Scientist: The target is an acyl dehydratase from Actinomycetes: MRVFTSPDQLEDAVGADLGASDWLPITQERIDRFADATDDHQWIHVDPERAKAGPFGAPIAHGYLTAALLPALMRQIYRVEARMAVNYGLNKLRFPAPVRVGSSVRAVVRLVEVTKVADAVQVVSTATVEIRGETKPAVVAEVVGRFYL

The starting antibody Fv, numbered sequentially along each chain, is: VH: EVQLQESGPSLVKPSQTLSLTCSVTGDSITNTYLSWIRKFPGNKLEYMGYIEAKGDTYYHPSLKSRISITRDTSKNQYYLQLNSVTTEDTATYYCARDNGEYWGQGTSVTVSS VL: DIVLTQSPATLSVTPGDSVSLSCRASQSVDTMLHWYQQKSHESPRLLIKYALFTFSGIPSRFSGSGSGTDFTLSINSVETEDFGMYFCQQFYSGPFTFGGGTKLEIK

Predicted starting complex, target first:
């Protein structure tokens, strides 16, 4: 895990691959909790017997669940010491492959751009969420954060 | 360190079945996927297919009727079978793990009568 | 099938030069493109994952850029060990395909 304490350290890391998170197993329990939180109980996510007969052969995570994991996964890779951190948004988000229950995921992160904006540092990162043992990633994203040092 | 090694015949007659083994040492294959890739004379690469950790397979459409990719996790091995070969199947055959993070050394196969 | 067109086919350079190798896809592959190097009598090795990510153990003089249809592999200050073939490969859509390669050779 890399720790950044200044805008200069962040600028120096632009273009660097910051590494990968640990593998996180995606359980049915996690999917069910996300379904409850978002009111999205589509059978492809929450009904194992029906999903087994469905197009994916197993329940799958919501695409937005895998995207919502990005802050937690990225926190294993790098940290910025700041008074406040703001999730400013996403410039790009794609879901190339579904995540079946029982799969494990991890993130890999590269810093793309660091910009000083007023009293903050804006950091743009490419994040890819890999699925263990599968060819396509679960998420391809460009994440924008702002840090008030 | 993870190592991959292809093995099998270097010469196969037309209409026979080409059978290759990819032996993996240094790590278990249970959580990985493996691809078979071949290089034709003239440096053209072809992605033949893969087998994923969960056992799902994908085959190049032009090979689908005659290719099989399997594995035996207890032997830590992957297998390629290519039925009804022709001289156009003459190539160097590679196994590659996890999108080529590891490659075998390759094995040259000639299809000739 | 998605066709990957690599240019130039051959690139002759002196060690110390900086170069860019092009890979152009017939349709968008997002960032689902890898770069490989293959030296004479060796197996391919992975250089760049997902168009942008330099693989572990690859020298920092190698970098990737691009998304969609236009991709570049850059080598800053070519070393004598860098001569050989370079291939791009898409895994966006089956069948997965390789480019025709670029040969990097000494001038």
């Amino acid at each position: 895990m890399r720790v950044f304490t200044s805008p200069d350290q962040l600028e120096d890391a632009v273009g660097a691959d910051l590494g990968a998170s640990d593998w996180l197993p995606i359980t049915q329990e996690r999917i069910d909790r996300f379904a409850d939180a978002t009111d999205d109980h589509q059978w492809i996510h929450v009904d194992p017997e029906r999903a087994k007969a469905g197009p994916f052969g197993a329940p799958i995570a919501h695409g937005y669940l895998t995207a919502a994991l990005l802050p937690a996964l990225m926190r294993q890779i790098y940290r910025v010491e700041a008074r406040m951190a703001v999730n400013y948004g996403l410039n790009k988000l794609r879901f190339p492959a579904p995540v079946r229950v029982g799969s494990s995921v991890r993130a890999v992160v590269r810093l793309v751009e660091v910009t000083k904006v007023a009293d903050a540092v804006q950091v743009v990162s490419t994040a890819t969420v890999e699925i263990r043992g599968e060819t396509k990633p679960a998420v391809v994203a460009e994440v924008v954060g702002r840090f008030y040092l | 360190e993870v190592q991959l090694q292809e093995s099998g015949p270097s010469l196969v007659k037309p209409s026979q079945t080409l059978s290759l083994t990819c032996s993996v040492t240094g790590d278990s294959i249970t959580n990985t996927y493996l691809s078979w890739i071949r290089k034709f004379p003239g440096n053209k690469l072809e992605y033949m297919g893969y087998i994923e950790a969960k056992g799902d397979t994908y085959y190049h459409p032009s090979l689908k009727s005659r290719i099989s990719i399997t594995r035996d996790t207890s032997k830590n091995q992957y297998y390629l079978q290519l039925n009804s070969v022709t001289t156009e199947d003459t190539a160097t055959y590679y196994c590659a793990r996890d999108n080529g993070e590891y490659w075998g050394q390759g094995t040259s196969v000639t299809v000739s009568s | 099938d998605i066709v990957l067109t690599q240019s130039p086919a051959t690139l002759s350079v002196t060690p110390g030069d900086s170069v860019s190798l092009s890979c152009r896809a017939s349709q968008s592959v997002d960032t689902m493109l890898h770069w490989y190097q293959q030296k004479s009598h060796e197996s391919p090795r992975l250089l760049i994952k997902y168009a942008l990510f330099t693989f572990s153990g690859i020298p920092s003089r190698f970098s990737g850029s691009g998304s969609g249809t236009d991709f570049t592999l850059s080598i800053n200050s070519v070393e004598t060990e860098d001569f050989g073939m370079y291939f791009c490969q898409q895994f966006y859509s089956g069948p997965f395909t390789f480019g025709g390669g670029t040969k990097l050779e000494i001038k």

Colleague: Every structure and every effect on binding here comes from computation rather than experiment.

Scientist: Would light F91G make the binder better?

Colleague: Probably not; it looks worse. The CDR-L3 ring rests against target K136, and glycine leaves no side chain to do so. The mutant cannot be placed reliably, so blaming that lost contact is an inference. We keep the starting design.

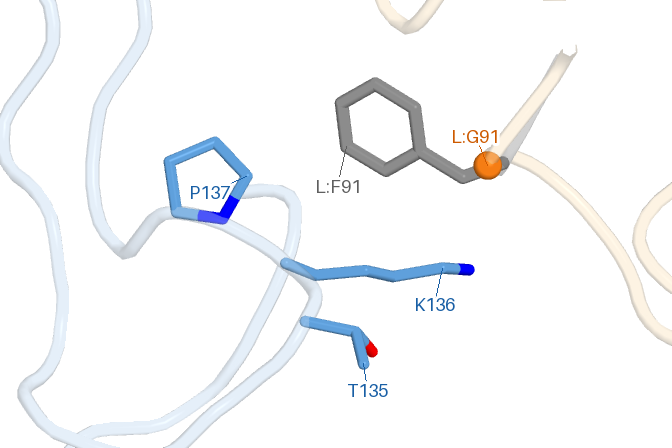
Light F91G near target T135, K136 and P137, with the old side chain gray, the new one orange and target residues blue. These views use one predicted model apiece and draw its polar contacts as dashes; the text goes by what most predictions agree on, which may be fewer bonds.

Scientist: Do light Y50H, F91N and F96H together help or hurt?

Colleague: They are predicted to hurt badly. Light Y50 lies against target T128 and hydrogen-bonds to E130, while light F91 and F96 cover target K136 and T135. Smaller, more polar groups may fill these spaces poorly, but the mutant's position is uncertain and no single mutation can be blamed.

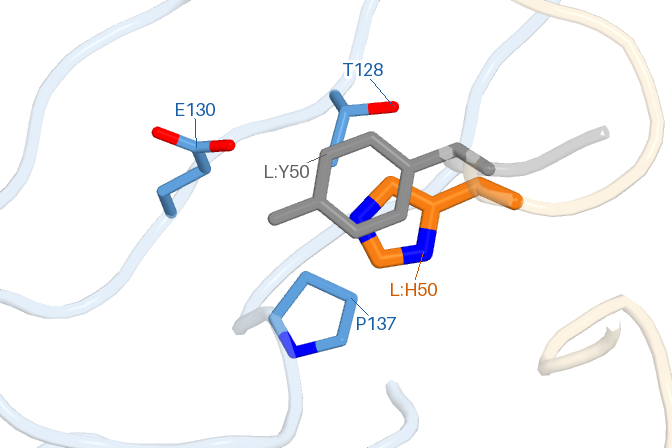
Light Y50H with target T128, E130 and P137.

Scientist: Is binding preserved, improved or reduced following light M32L?

Colleague: Improved, in the prediction. Both side chains at this CDR-L1 position touch target P96 and P137, so the contacts alone don't explain the gain. Leucine is branched and less flexible, and may settle more readily against the nonpolar proline rings. This mutant becomes the current lead.

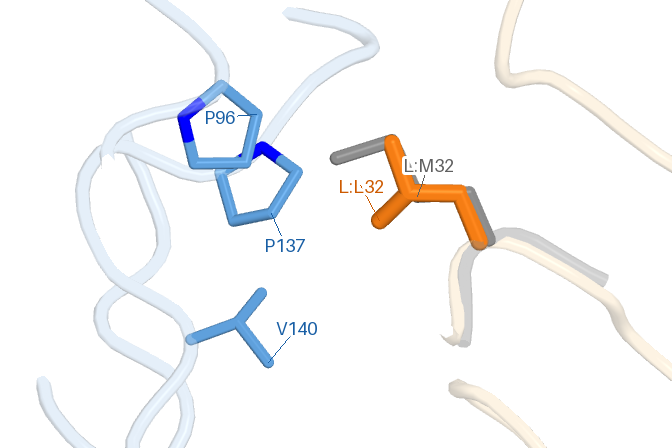
Light M32L with target P96, P137 and V140.

Scientist: Verdict on heavy Y50A and E52I with light Y50F?

Colleague: Strongly detrimental, as modelled. In the current lead, heavy Y50 touches target T135, heavy E52 hydrogen-bonds to that threonine, and light Y50 hydrogen-bonds to target E130. The mutations remove the heavy-chain ring and both hydrogen-bonding groups at once. No dependable arrangement emerges, and the losses can't be separated.

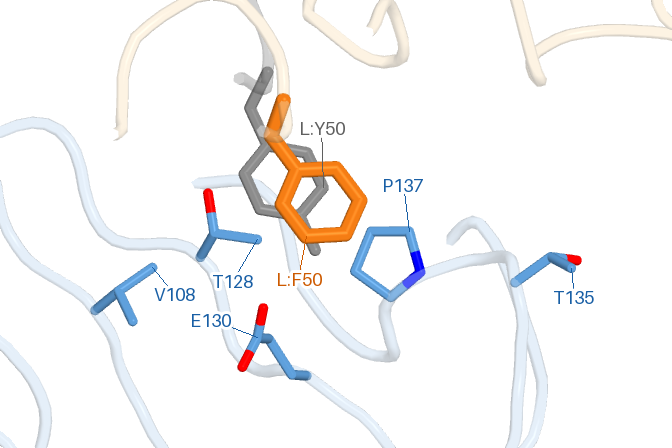
Light Y50F with target V108, T128, E130, T135 and P137.

Scientist: Hypothetically, would heavy A53N with light L52Y make binding worse or better?

Colleague: Neither is expected. Heavy N53 keeps its backbone hydrogen bond to target G133 and adds a bond to the backbone of R132. Light Y52 keeps its backbone bond to target R110 but loses contact with T126. The gain and loss may cancel, or the backbone bonds may matter most. The current lead stands.

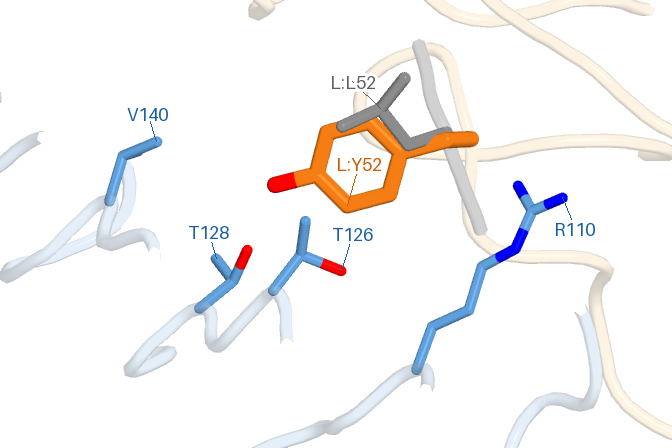
Light L52Y with target R110, T126, T128 and V140.

Scientist: Which direction does binding move with heavy N31H, heavy Y33W and light F53R?

Colleague: Sharply downward, by prediction. Heavy N31 and Y33 line the target loop from R132 to T135, and light F53 covers target V108, V109, R110 and T126. Tryptophan could crowd the loop, and arginine would bring positive charge beside target R110. These remain guesses, since the mutant has no trustworthy placement.

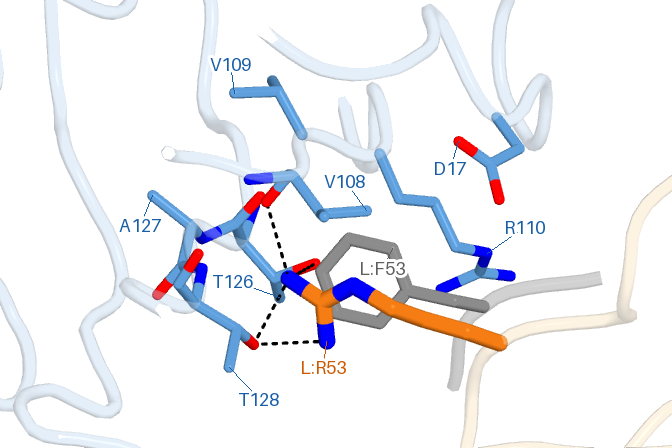
Light F53R with target D17, V108, V109, R110, T126 and T128.

Scientist: Would heavy Y33V with light T54R make the binder better?

Colleague: Probably, yes. Valine in CDR-H1 still touches target G133, E134 and T135, and heavy N99 in CDR-H3 gains a hydrogen bond to the T135 backbone. Perhaps the smaller side chain lets that loop settle in. Light R54 only grazes target G15 to D17, though its charge suits the aspartate. Two light-chain contacts, with target V108 and T126, are lost. Credit can't be divided, and both mutations enter the current lead.

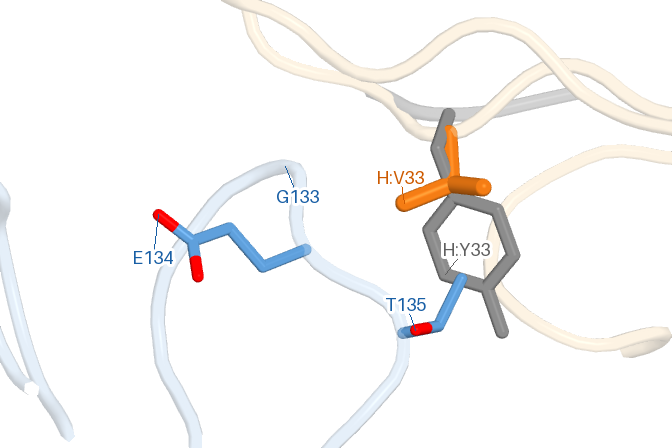
Heavy Y33V with target G133, E134 and T135.

Scientist: Do heavy D56E, light T31W and light F55R help or hurt?

Colleague: They hurt, according to the model. Heavy E56 preserves the salt bridge to target R100, tryptophan turns a glancing contact into packing against target K92, V140 and A141, and light 55 makes no lasting contact either way. Heavy K54 gains a salt bridge to target E134, while heavy E52 loses packing against T135. The contacts don't clearly explain the decline, and we drop this mutant.

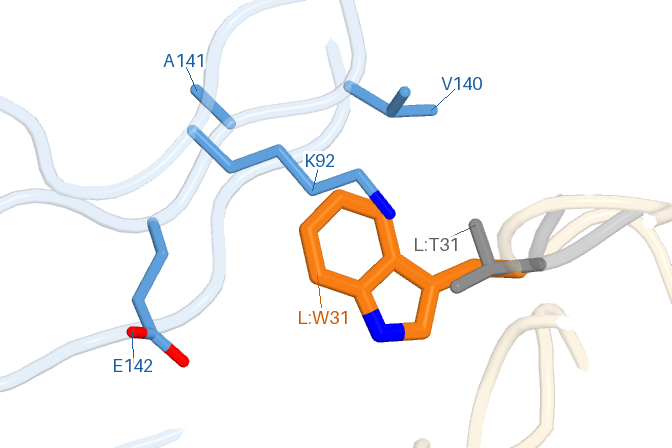
Light T31W with target K92, V140, A141 and E142.

Scientist: Is binding preserved, improved or reduced following light Y50F and R54Y?

Colleague: Greatly reduced, in the prediction. Light Y54 gains hydrogen bonds to the target backbone from G15 to D17. Light F50 keeps its ring contacts but has no hydroxyl for target E130, and heavy D56 loses its salt bridge to target R100. I suspect the hydroxyl, since covering a carboxylate while removing its partner is costly, but losing the arginine could also count.

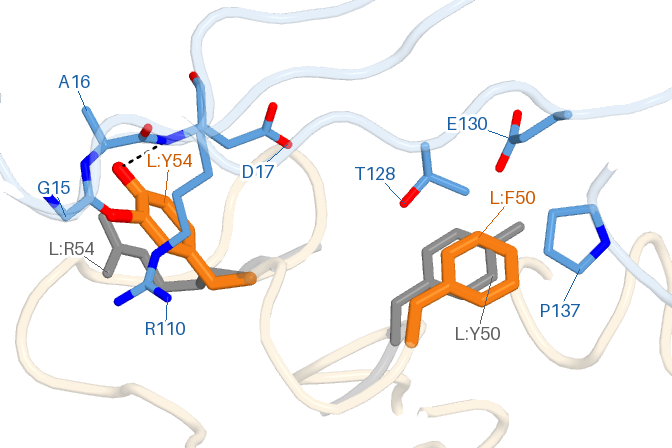
Light Y50F and R54Y with target G15, A16, D17, T128, E130 and P137.

Scientist: Verdict on light Y50F with light F53I?

Colleague: Predicted to be very detrimental. The hydrogen bond from light 50 to target E130 disappears again, as does the heavy D56 salt bridge. Isoleucine reaches only target V108, giving up V109, R110 and T126. Every mutant lacking light Y50 has fared far worse, which implicates the tyrosine, although it never changes alone.

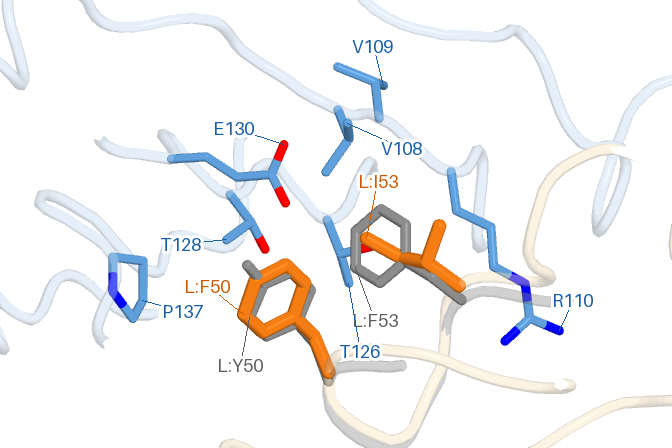
Light Y50F and F53I with target V108, V109, R110, T126 and E130.

Scientist: Would heavy A53G with light F53L make binding worse or better?

Colleague: Neither, as computed. Glycine loses packing against target G133 but keeps the backbone hydrogen bond, which needs no side chain. Leucine still touches target V108 and R110, suggesting that a smaller nonpolar group can serve on this strand. The current lead is unchanged.

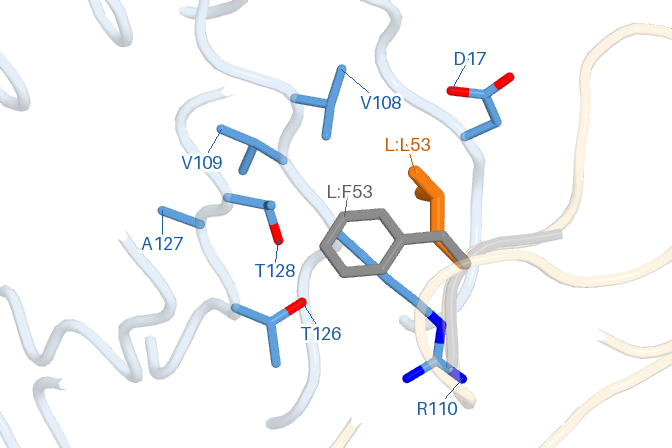
Light F53L with target V108, V109, R110 and T126.

Scientist: Which direction does binding move with heavy E52L, heavy K54R and light L52T?

Colleague: Upward, in the model. Heavy E52 in CDR-H2 hydrogen-bonds to target T135 but sits near the like charge of E134. Leucine gives up those bonds, removes the repulsion and stays against E134. Heavy R54, replacing a lysine with only slight contact, forms a salt bridge to E134. It also lies against the positive target R100, which loses its bridge to heavy D56. Light T52 keeps the backbone bond to target R110. Better charge matching at E134 plausibly explains the gain, and all three join the current lead.

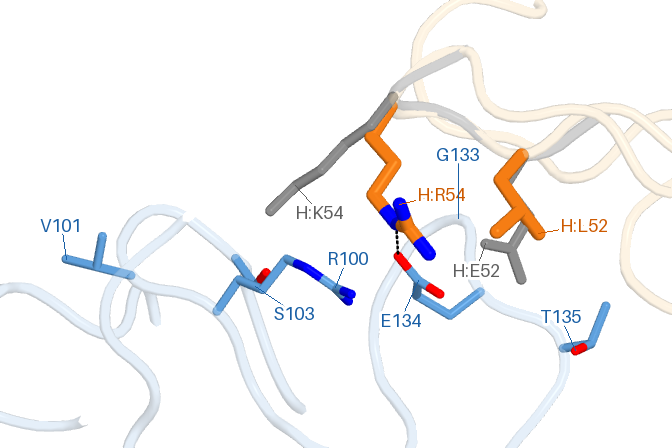
Heavy E52L and K54R with target R100, G133, E134 and T135.

Scientist: Would light L32F make the binder better?

Colleague: Probably not; it looks unchanged. Leucine here touches target K136 and P137, whereas the ring touches P96, P137 and V140. Heavy N99 shifts its hydrogen bond from the backbone of target T135 to that of E134. The extra bulk seems to fit without adding anything, so leucine stays.

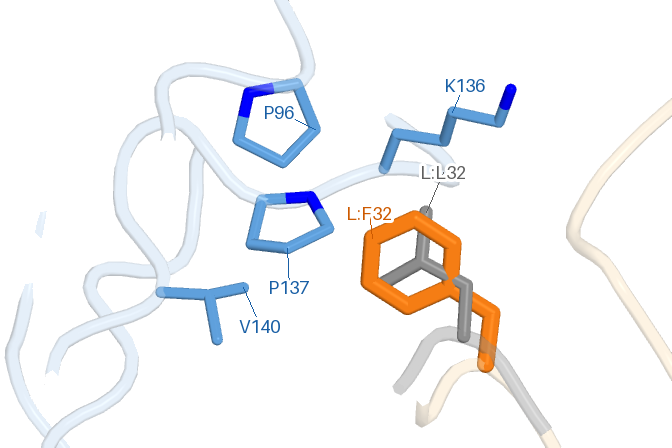
Light L32F with target P96, K136, P137 and V140.

Scientist: Do heavy T32G, light F91G and light G94D help or hurt?

Colleague: Neither, by prediction. Heavy 32 only brushes target G133 either way, and light 94 makes no persistent contact. Light G91 gives up close contact with target T135. Elsewhere, light R54 gains a salt bridge to target D17, while heavy N31 loses its backbone bond to target G133. F91G alone looks worse in the starting design, so its cost apparently depends on the surrounding sequence. We keep the current lead.

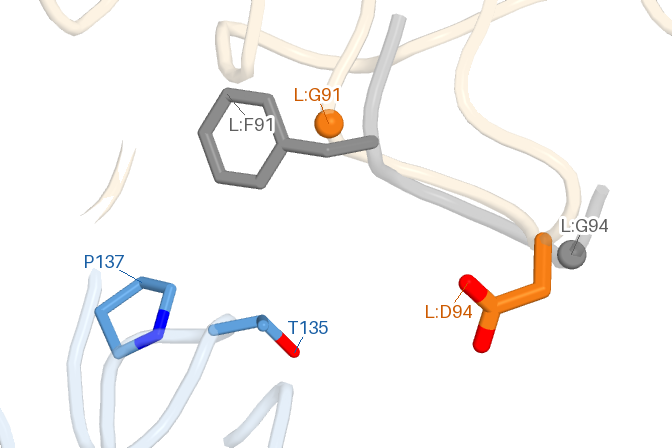
Light F91G and G94D with target T135 and P137.

Scientist: Which design comes out best overall?

Colleague: The one carrying heavy Y33V, E52L and K54R with light M32L, L52T and T54R. Its modelled interface is confident, and it is predicted to bind far better than the start: VH: EVQLQESGPSLVKPSQTLSLTCSVTGDSITNTVLSWIRKFPGNKLEYMGYILARGDTYYHPSLKSRISITRDTSKNQYYLQLNSVTTEDTATYYCARDNGEYWGQGTSVTVSS VL: DIVLTQSPATLSVTPGDSVSLSCRASQSVDTLLHWYQQKSHESPRLLIKYATFRFSGIPSRFSGSGSGTDFTLSINSVETEDFGMYFCQQFYSGPFTFGGGTKLEIK

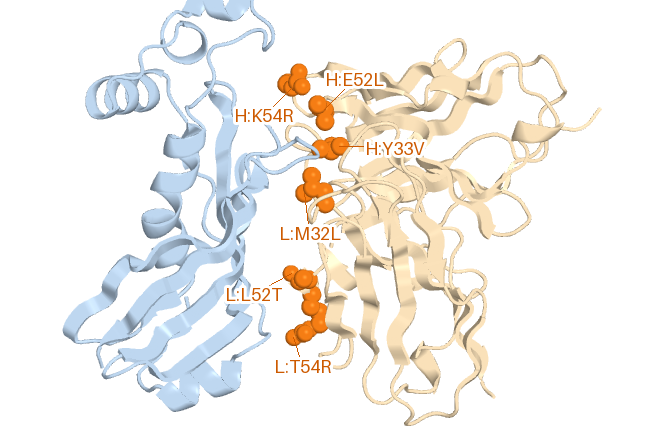
The whole final complex, with the target pale blue, the binder pale orange and side chains that differ from the start as orange spheres.

Scientist: What does this target want from a binder?

Colleague: The predictions favor a close fit around the target loop from R132 to P137. That means compact valine at heavy 33, uncharged leucine at heavy 52 and arginine at heavy 54 for target E134, and leucine or phenylalanine at light 32 against target P137. Heavy Y50 and light F91 and F96 surround target T135, though F91 is not always needed.

On the target's strands, they favor tyrosine at light 50, joining framework light K49 in bonding to E130, and phenylalanine or leucine at light 53 over V108 and R110. Heavy 53 and light 52 bond through their backbones and appear tolerant.

Because most mutations come in groups, the cautions are tentative: avoid losing the light Y50 hydroxyl, placing negative charge beside target E134, putting arginine or isoleucine at light 53, or adding bulk merely to make more contacts.